Scientist: A phenylalanine on a strand, with a tryptophan and an acidic stretch nearby, marks this site on a DUF2171 domain-containing protein from the Terrabacteria group.

The target sequence is: MFDDETPVAWQAVPRHAPVVASDGTEIGTAESILGDEAEDIFHGVAVKLSDDGKTVEIAAARIKKMTKQHIVTDLTPDDAKVLPLYRAS

The starting minibinder, 88 residues long, is: SLIPRMREAALQSLLNAVAINAFNIRLMIQQPPARGFKRRSMKYLRRMRREIRRQAARVDSPDLQEYARDVLEAIDEVLELLEKMPPD

Predicted complex (target, then binder):
Amino acid sequence: MFDDETPVAWQAVPRHAPVVASDGTEIGTAESILGDEAEDIFHGVAVKLSDDGKTVEIAAARIKKMTKQHIVTDLTPDDAKVLPLYRAS
Amino acid sequence: SLIPRMREAALQSLLNAVAINAFNIRLMIQQPPARGFKRRSMKYLRRMRREIRRQAARVDSPDLQEYARDVLEAIDEVLELLEKMPPD
Repeated sequence: MFDDETPVAWQAVPRHAPVVASDGTEIGTAESILGDEAEDIFHGVAVKLSDDGKTVEIAAARIKKMTKQHIVTDLTPDDAKVLPLYRAS
Repeated sequence: SLIPRMREAALQSLLNAVAINAFNIRLMIQQPPARGFKRRSMKYLRRMRREIRRQAARVDSPDLQEYARDVLEAIDEVLELLEKMPPD
């Protein structure tokens, strides 16, 4: 999926990049790319859901690919409905 | 029994997270983000290699064993690239 786009590391993913489910359906946009810059480790993405505007967290374990145009997940659209709300501190 | 399924789910999640991070580290070698990148990345990858081996030993799934081998191979490839980088 999006095999014509160049993969990028999490630091190069733009804010508001579209986030897609495993079937290519857009489920929301990236509000924040979550990573530990001191350790260079990607933890996940805070996503504003298209359906209801809530912001949820998608763990790195569910992220399959990142490009400058898309964040690809292994979630089904139904999975997105039960994600934990993102809590910024 | 739920315990074998829990071990499989934990291993699957670990492999997924390490695969994306090993791939990110490979990309970052082109333009390292900060001082200490080589040391931190090697420490992370070596720790994850140990953890994958430990968890995989407790899982019987042939598909997960193959995925674990693929991720371990990717880790070793990235470690070789990091070794060639100048010292931090």

Colleague: The binder's first helix lies across that residue, target Phe42, while its second meets the target around Asp40. Everything we say about structures and binding comes from computed predictions, not measurements.

Scientist: What happens to binding if we swap binder phenylalanine 37 to glycine?

Colleague: It is predicted to weaken. Phe37, on the second helix, rests against target Asp40, which glycine hardly reaches. Losing that contact may matter, as may glycine's tendency to loosen helices.

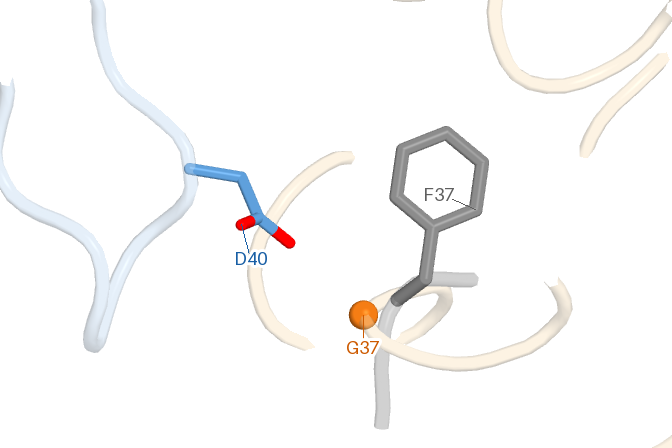
Phenylalanine 37 to glycine beside target Asp40, with the old side chain gray, the new residue orange and the target blue. Each close-up shows one of several predicted models, with close polar atoms joined by dashes; the text follows the consensus of the predictions, so the two can differ.

Scientist: Before I order asparagine 24 to tryptophan, does it hurt binding?

Colleague: Yes, predicted binding suffers badly. Asn24, on the first helix, sits against target Ala9 and Trp10. With tryptophan, no reliable binding arrangement emerges, perhaps because the double ring is too bulky.

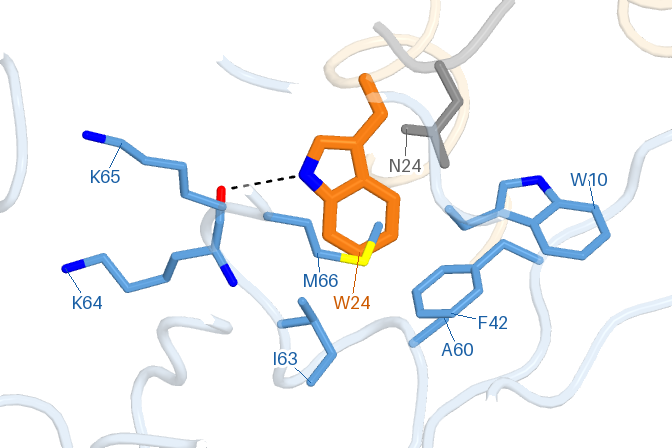
Asparagine 24 to tryptophan, among target residues including Trp10, Phe42 and Met66.

Scientist: Rate arginine 40 to tyrosine as positive, negative or null for affinity.

Colleague: Strongly negative, by prediction. On the second helix, binder Arg40 forms a salt bridge with target Asp40 and hydrogen-bonds to the backbone of target Ala38. The candidate cannot be placed with confidence, plausibly because tyrosine offers this acidic stretch no positive charge.

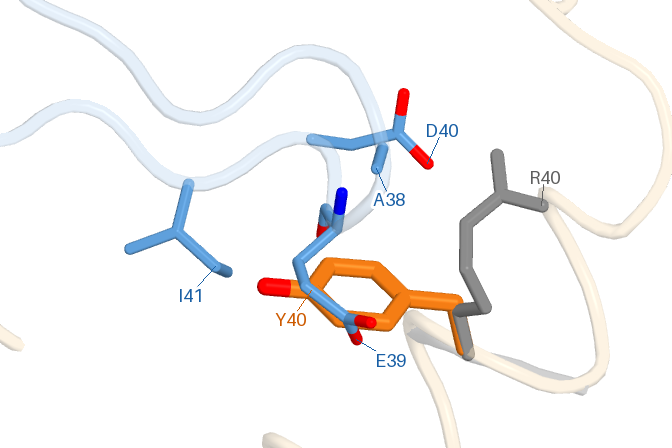
Arginine 40 to tyrosine, overlaid on the earlier pose beside target Ala38 through Ile41.

Scientist: Is the binder improved by asparagine 24 to histidine with leucine 27 to methionine?

Colleague: It appears not; modelled binding worsens. His24 keeps target Ala9 and Trp10 and adds Phe42. Met27, a turn further along, covers target Pro7, Val8 and Ala9 as leucine does, while binder Ile20 trades target Ala60 for Ile63. These contacts don't explain the decline.

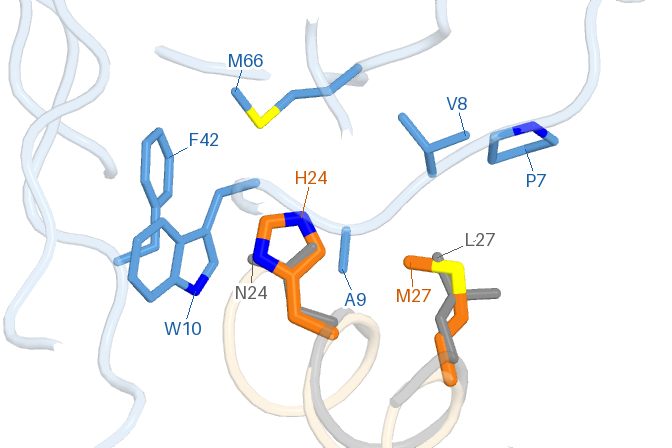
Asparagine 24 to histidine and leucine 27 to methionine, with target Pro7 through Trp10, Phe42 and Met66.

Scientist: Does leucine 27 to methionine alone leave binding intact?

Colleague: No, it severely impairs predicted binding, and the binder's placement becomes uncertain. Branched leucine may fit the target's Pro7 to Ala9 loop better than flexible methionine does. Histidine at 24 apparently softens the damage in the paired candidate.

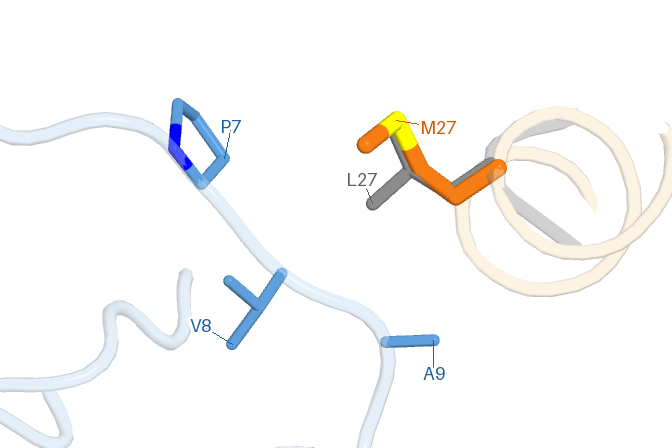
Leucine 27 to methionine beside target Pro7, Val8 and Ala9.

Scientist: True or false: asparagine 21 to histidine with phenylalanine 37 to leucine strengthens binding.

Colleague: False; computed binding gets much weaker. Asn21, on the first helix, lies against target Phe42 and hydrogen-bonds to its backbone, while binder Phe37 meets target Asp40. The candidate has no trustworthy docking, and this pair alone cannot tell us which swap is responsible.

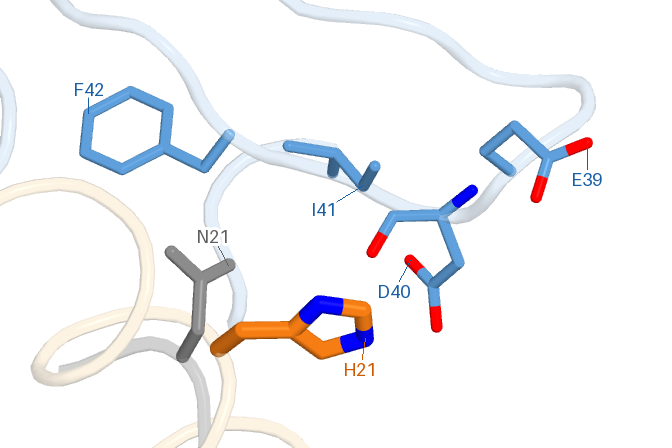
Asparagine 21 to histidine beside target Glu39 through Phe42.

Scientist: What happens with arginine 40 to valine plus tyrosine 44 to arginine?

Colleague: Predicted binding falls sharply, leaving no dependable complex. Valine cannot supply binder Arg40's salt bridge or side-chain hydrogen bond, and the other swap removes the ring resting on target Ile41. Either loss could matter; a positive charge one turn along doesn't appear to compensate.

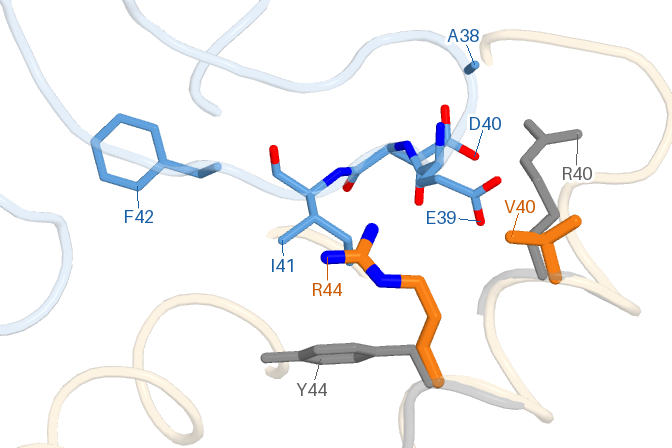
Arginine 40 to valine and tyrosine 44 to arginine, overlaid on the earlier pose with target Ala38 through Phe42.

Scientist: Before asparagine 21 to histidine goes on the order sheet by itself, does it hurt?

Colleague: Yes, heavily, in the prediction. This swap alone is enough to leave the docking unresolved. I infer that asparagine's small amide meets the backbone of target Phe42 in a way a ring cannot copy.

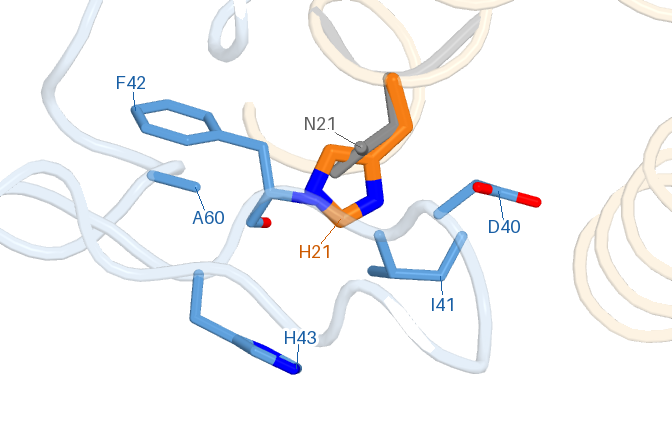
Asparagine 21 to histidine, overlaid on the earlier pose near target Ile41, Phe42 and His43.

Scientist: How would you rate asparagine 21 to tyrosine with proline 33 to lysine?

Colleague: Very negative for expected affinity, with no convincing bound arrangement. Tyrosine may crowd the spot where binder Asn21 bonds to target Phe42. Binder Pro33 only grazes target Gln11 and Asp40, but could stiffen its own loop, so the effects can't be separated.

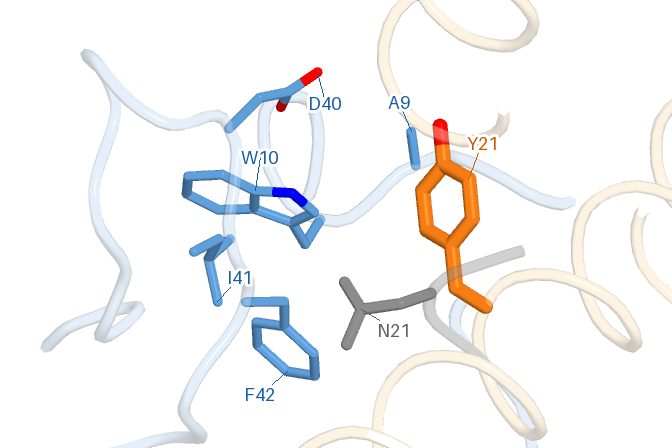
Asparagine 21 to tyrosine, with target residues including Trp10, Ile41 and Phe42.

Scientist: Is the binder improved by asparagine 21 to aspartate with phenylalanine 23 to leucine?

Colleague: Apparently not; predicted binding is far worse and the fit unclear. Aspartate matches asparagine's size, but its side chain cannot donate a hydrogen bond to target Phe42 and brings negative charge near target Asp40. Leucine also removes the first helix's aromatic contact with target Pro7. Both may contribute.

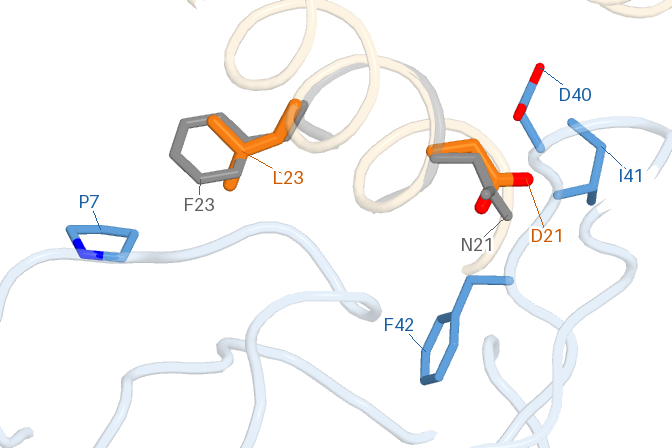
Asparagine 21 to aspartate and phenylalanine 23 to leucine, overlaid on the earlier pose with target Pro7 and Asp40 through Phe42.

Scientist: Does serine 13 to threonine with methionine 28 to arginine leave binding intact?

Colleague: Yes, and it improves the prediction. Both sit on the first helix. Position 13 just brushes target Ala61 either way. Where Met28 skims target Ala9, Gln11 and Asp40, Arg28 settles against the first two and forms a salt bridge with Asp40. That suggests a benefit from charge pairing, though neither swap is isolated. Both carry forward in the best design so far.

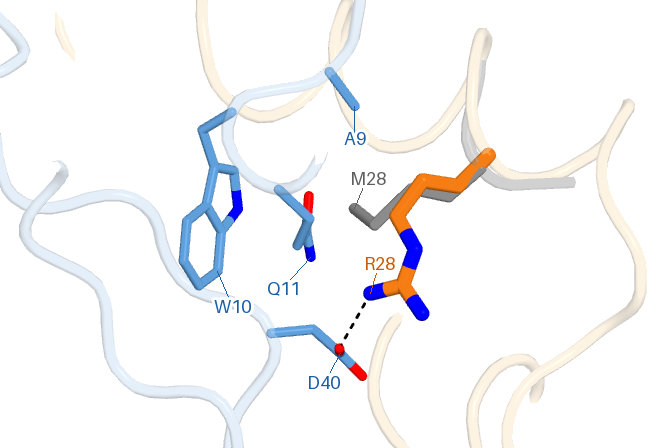
Methionine 28 to arginine, with target Ala9, Trp10, Gln11 and Asp40.

Scientist: True or false: adding isoleucine 20 to threonine strengthens binding.

Colleague: False; modelled binding drops steeply. Ile20, on the first helix, nestles among target Phe42, Ala60 and Met66. Smaller, polar threonine probably covers that hydrophobic patch poorly, and the candidate finds no well-defined placement.

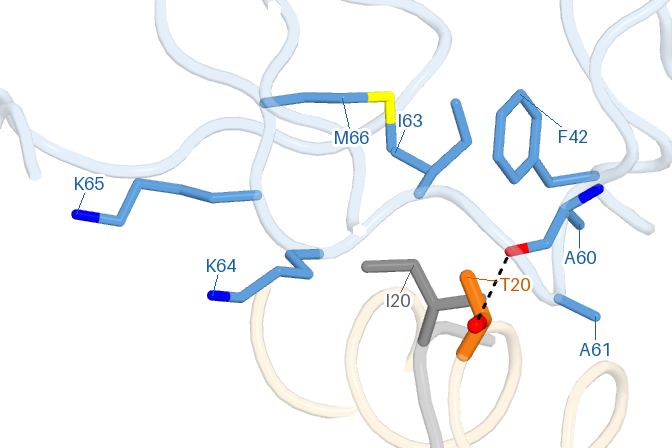
Isoleucine 20 to threonine, among target residues including Phe42, Ala60, Ile63 and Met66.

Scientist: What happens if we go with asparagine 24 to glutamine?

Colleague: Predicted binding improves. Gln24 retains target Ala9 and Trp10, adds hydrogen bonds to the backbone of target Val8 and Trp10, and reaches target Met66, which binder Ile20 relinquishes. One extra methylene seems to bring the amide within bonding distance without a ring's bulk. Gln24 joins the best design so far.

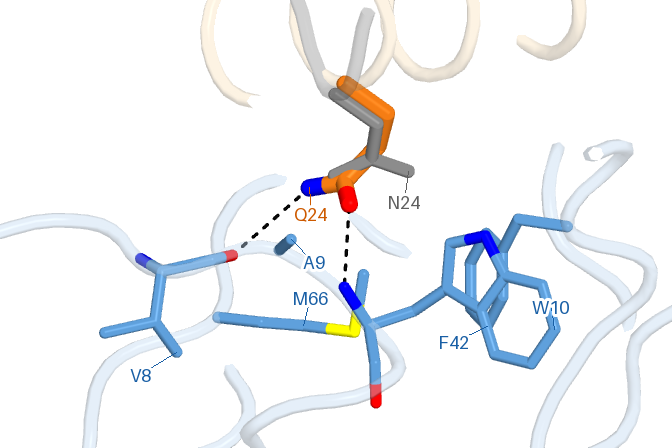
Asparagine 24 to glutamine, with target Val8 through Trp10, Phe42 and Met66.

Scientist: Before I order phenylalanine 37 to leucine on that background, does it hurt?

Colleague: No, it is predicted to be essentially neutral. Leucine makes only glancing contact with target Asp40, so the ring's closer contact looks dispensable here. Glycine's earlier cost may instead reflect lost bulk or helix stability. The best design so far stays unchanged.

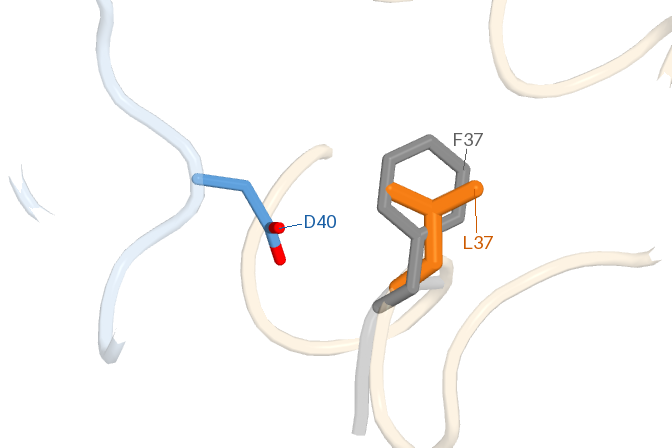
Phenylalanine 37 to leucine beside target Asp40.

Scientist: Positive, negative or null: alanine 17 to glutamate with arginine 54 to glutamate?

Colleague: Null, most likely, for computed affinity. On the first helix, Glu17 leans on target Ala61 just as alanine does. Position 54, on the second, has no persistent target contact with either side chain. Neither swap is kept.

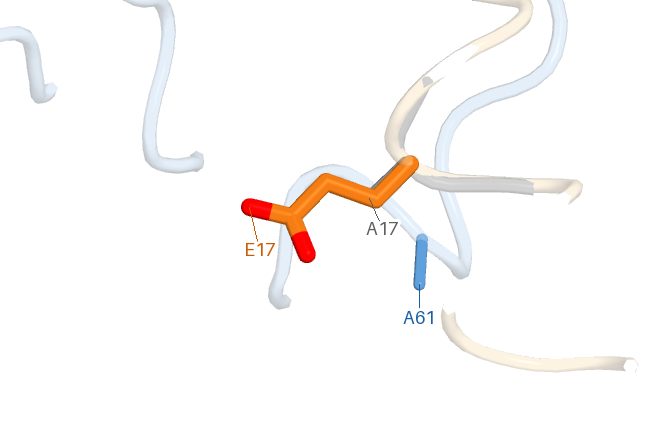
Alanine 17 to glutamate beside target Ala61.

Scientist: Is the binder improved by serine 41 to arginine?

Colleague: It appears not; predicted binding worsens. Ser41, on the second helix, makes no lasting target contact, whereas Arg41 lies against target Asp40 and hydrogen-bonds to the backbone of target Glu39 and Asp40. Those gains don't account for the result; crowding is one possibility.

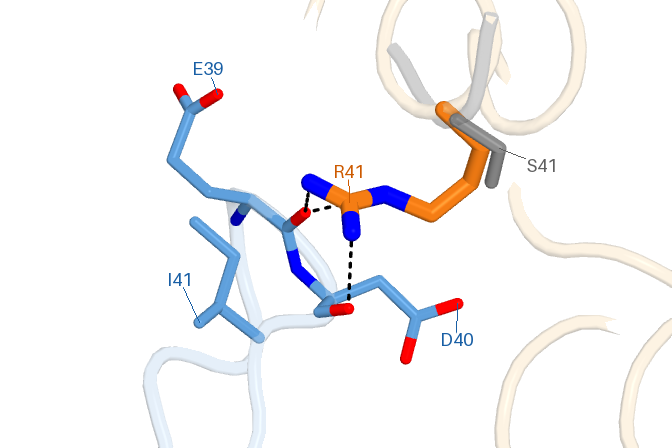
Serine 41 to arginine, with target Glu39, Asp40 and Ile41.

Scientist: Does asparagine 21 to tryptophan with glutamine 31 to valine leave binding intact?

Colleague: No, it greatly impairs modelled binding, and the binder sits differently. Trp21 meets target Ile41, losing asparagine's hydrogen bond to target Phe42. In the binder's loop, Val31 touches target Pro7 and Val8, where glutamine has no regular partner. These new contacts probably reflect the displacement.

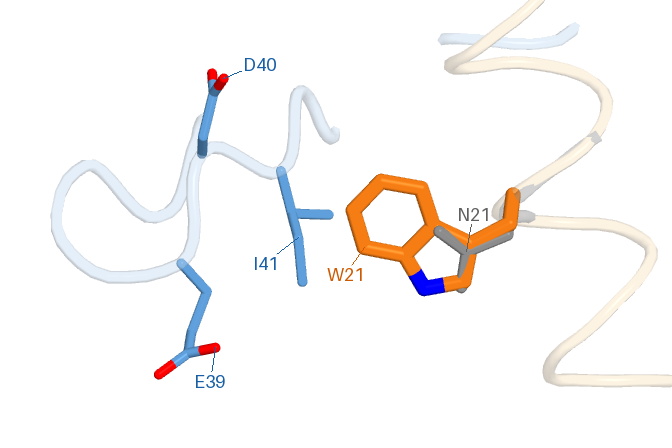
Asparagine 21 to tryptophan near target Glu39 through Ile41, with the old binder overlaid on the new pose.

Scientist: True or false: phenylalanine 37 to leucine together with serine 41 to arginine strengthens binding.

Colleague: True, predicted binding improves, and both swaps are kept. Leu37 lightly brushes target Ala38 and Asp40, while Arg41 forms a salt bridge with target Asp40 and binder Arg40 loses its own. Binder Ile20 also gains target Ile63, and binder Arg28 hydrogen-bonds to target Gln11. Separately, one swap is neutral and the other harmful, so the gain belongs to the pair. Perhaps removing the ring gives the arginine, one helical turn away, room to pair its charge.

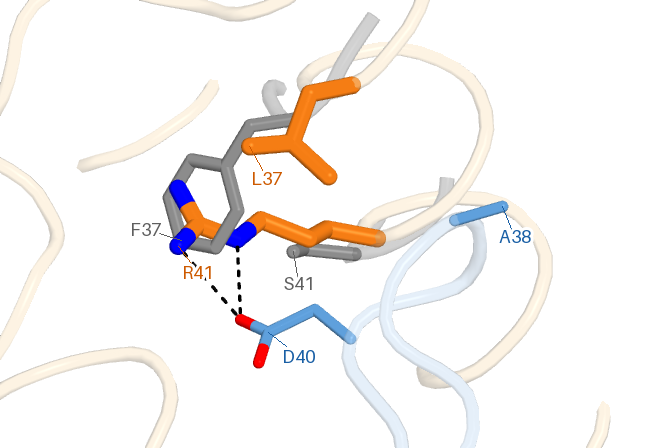
Phenylalanine 37 to leucine and serine 41 to arginine, with target Ala38 and Asp40.

Scientist: Which design comes out best overall?

Colleague: That one, carrying Thr13, Gln24, Arg28, Leu37 and Arg41. It is predicted to bind far better than the start, with a confidently modelled interface.

Its sequence is: SLIPRMREAALQTLLNAVAINAFQIRLRIQQPPARGLKRRRMKYLRRMRREIRRQAARVDSPDLQEYARDVLEAIDEVLELLEKMPPD

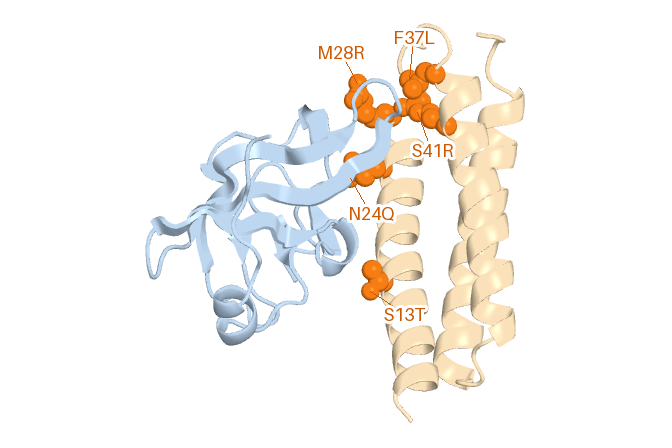
The whole final complex, with the target pale blue, the binder pale orange and side chains that differ from the start as orange spheres.

Scientist: So what does this target want from a binder?

Colleague: The predictions favor a first helix that combines amides for the target's backbone with hydrophobic side chains. Binder Asn16 bonds to target Ala61, Asn21 to target Phe42, and the longer Gln24 to target Val8 and Trp10. Binder Ile20 covers the patch around target Phe42, while Phe23 and Leu27 cover the loop around target Pro7.

They also favor arginines around the acidic stretch: binder Arg28 for target Gln11, Arg40 for the backbone of target Ala38, and Arg41 for target Asp40, with binder Tyr44 against target Ile41. They disfavor a ring at binder position 21, tryptophan at 24, threonine at 20, methionine at 27, glycine at 37 and tyrosine at 40. Binder positions 37 and 41 are best chosen together, since Arg41 is predicted to help beside leucine and to hurt beside phenylalanine.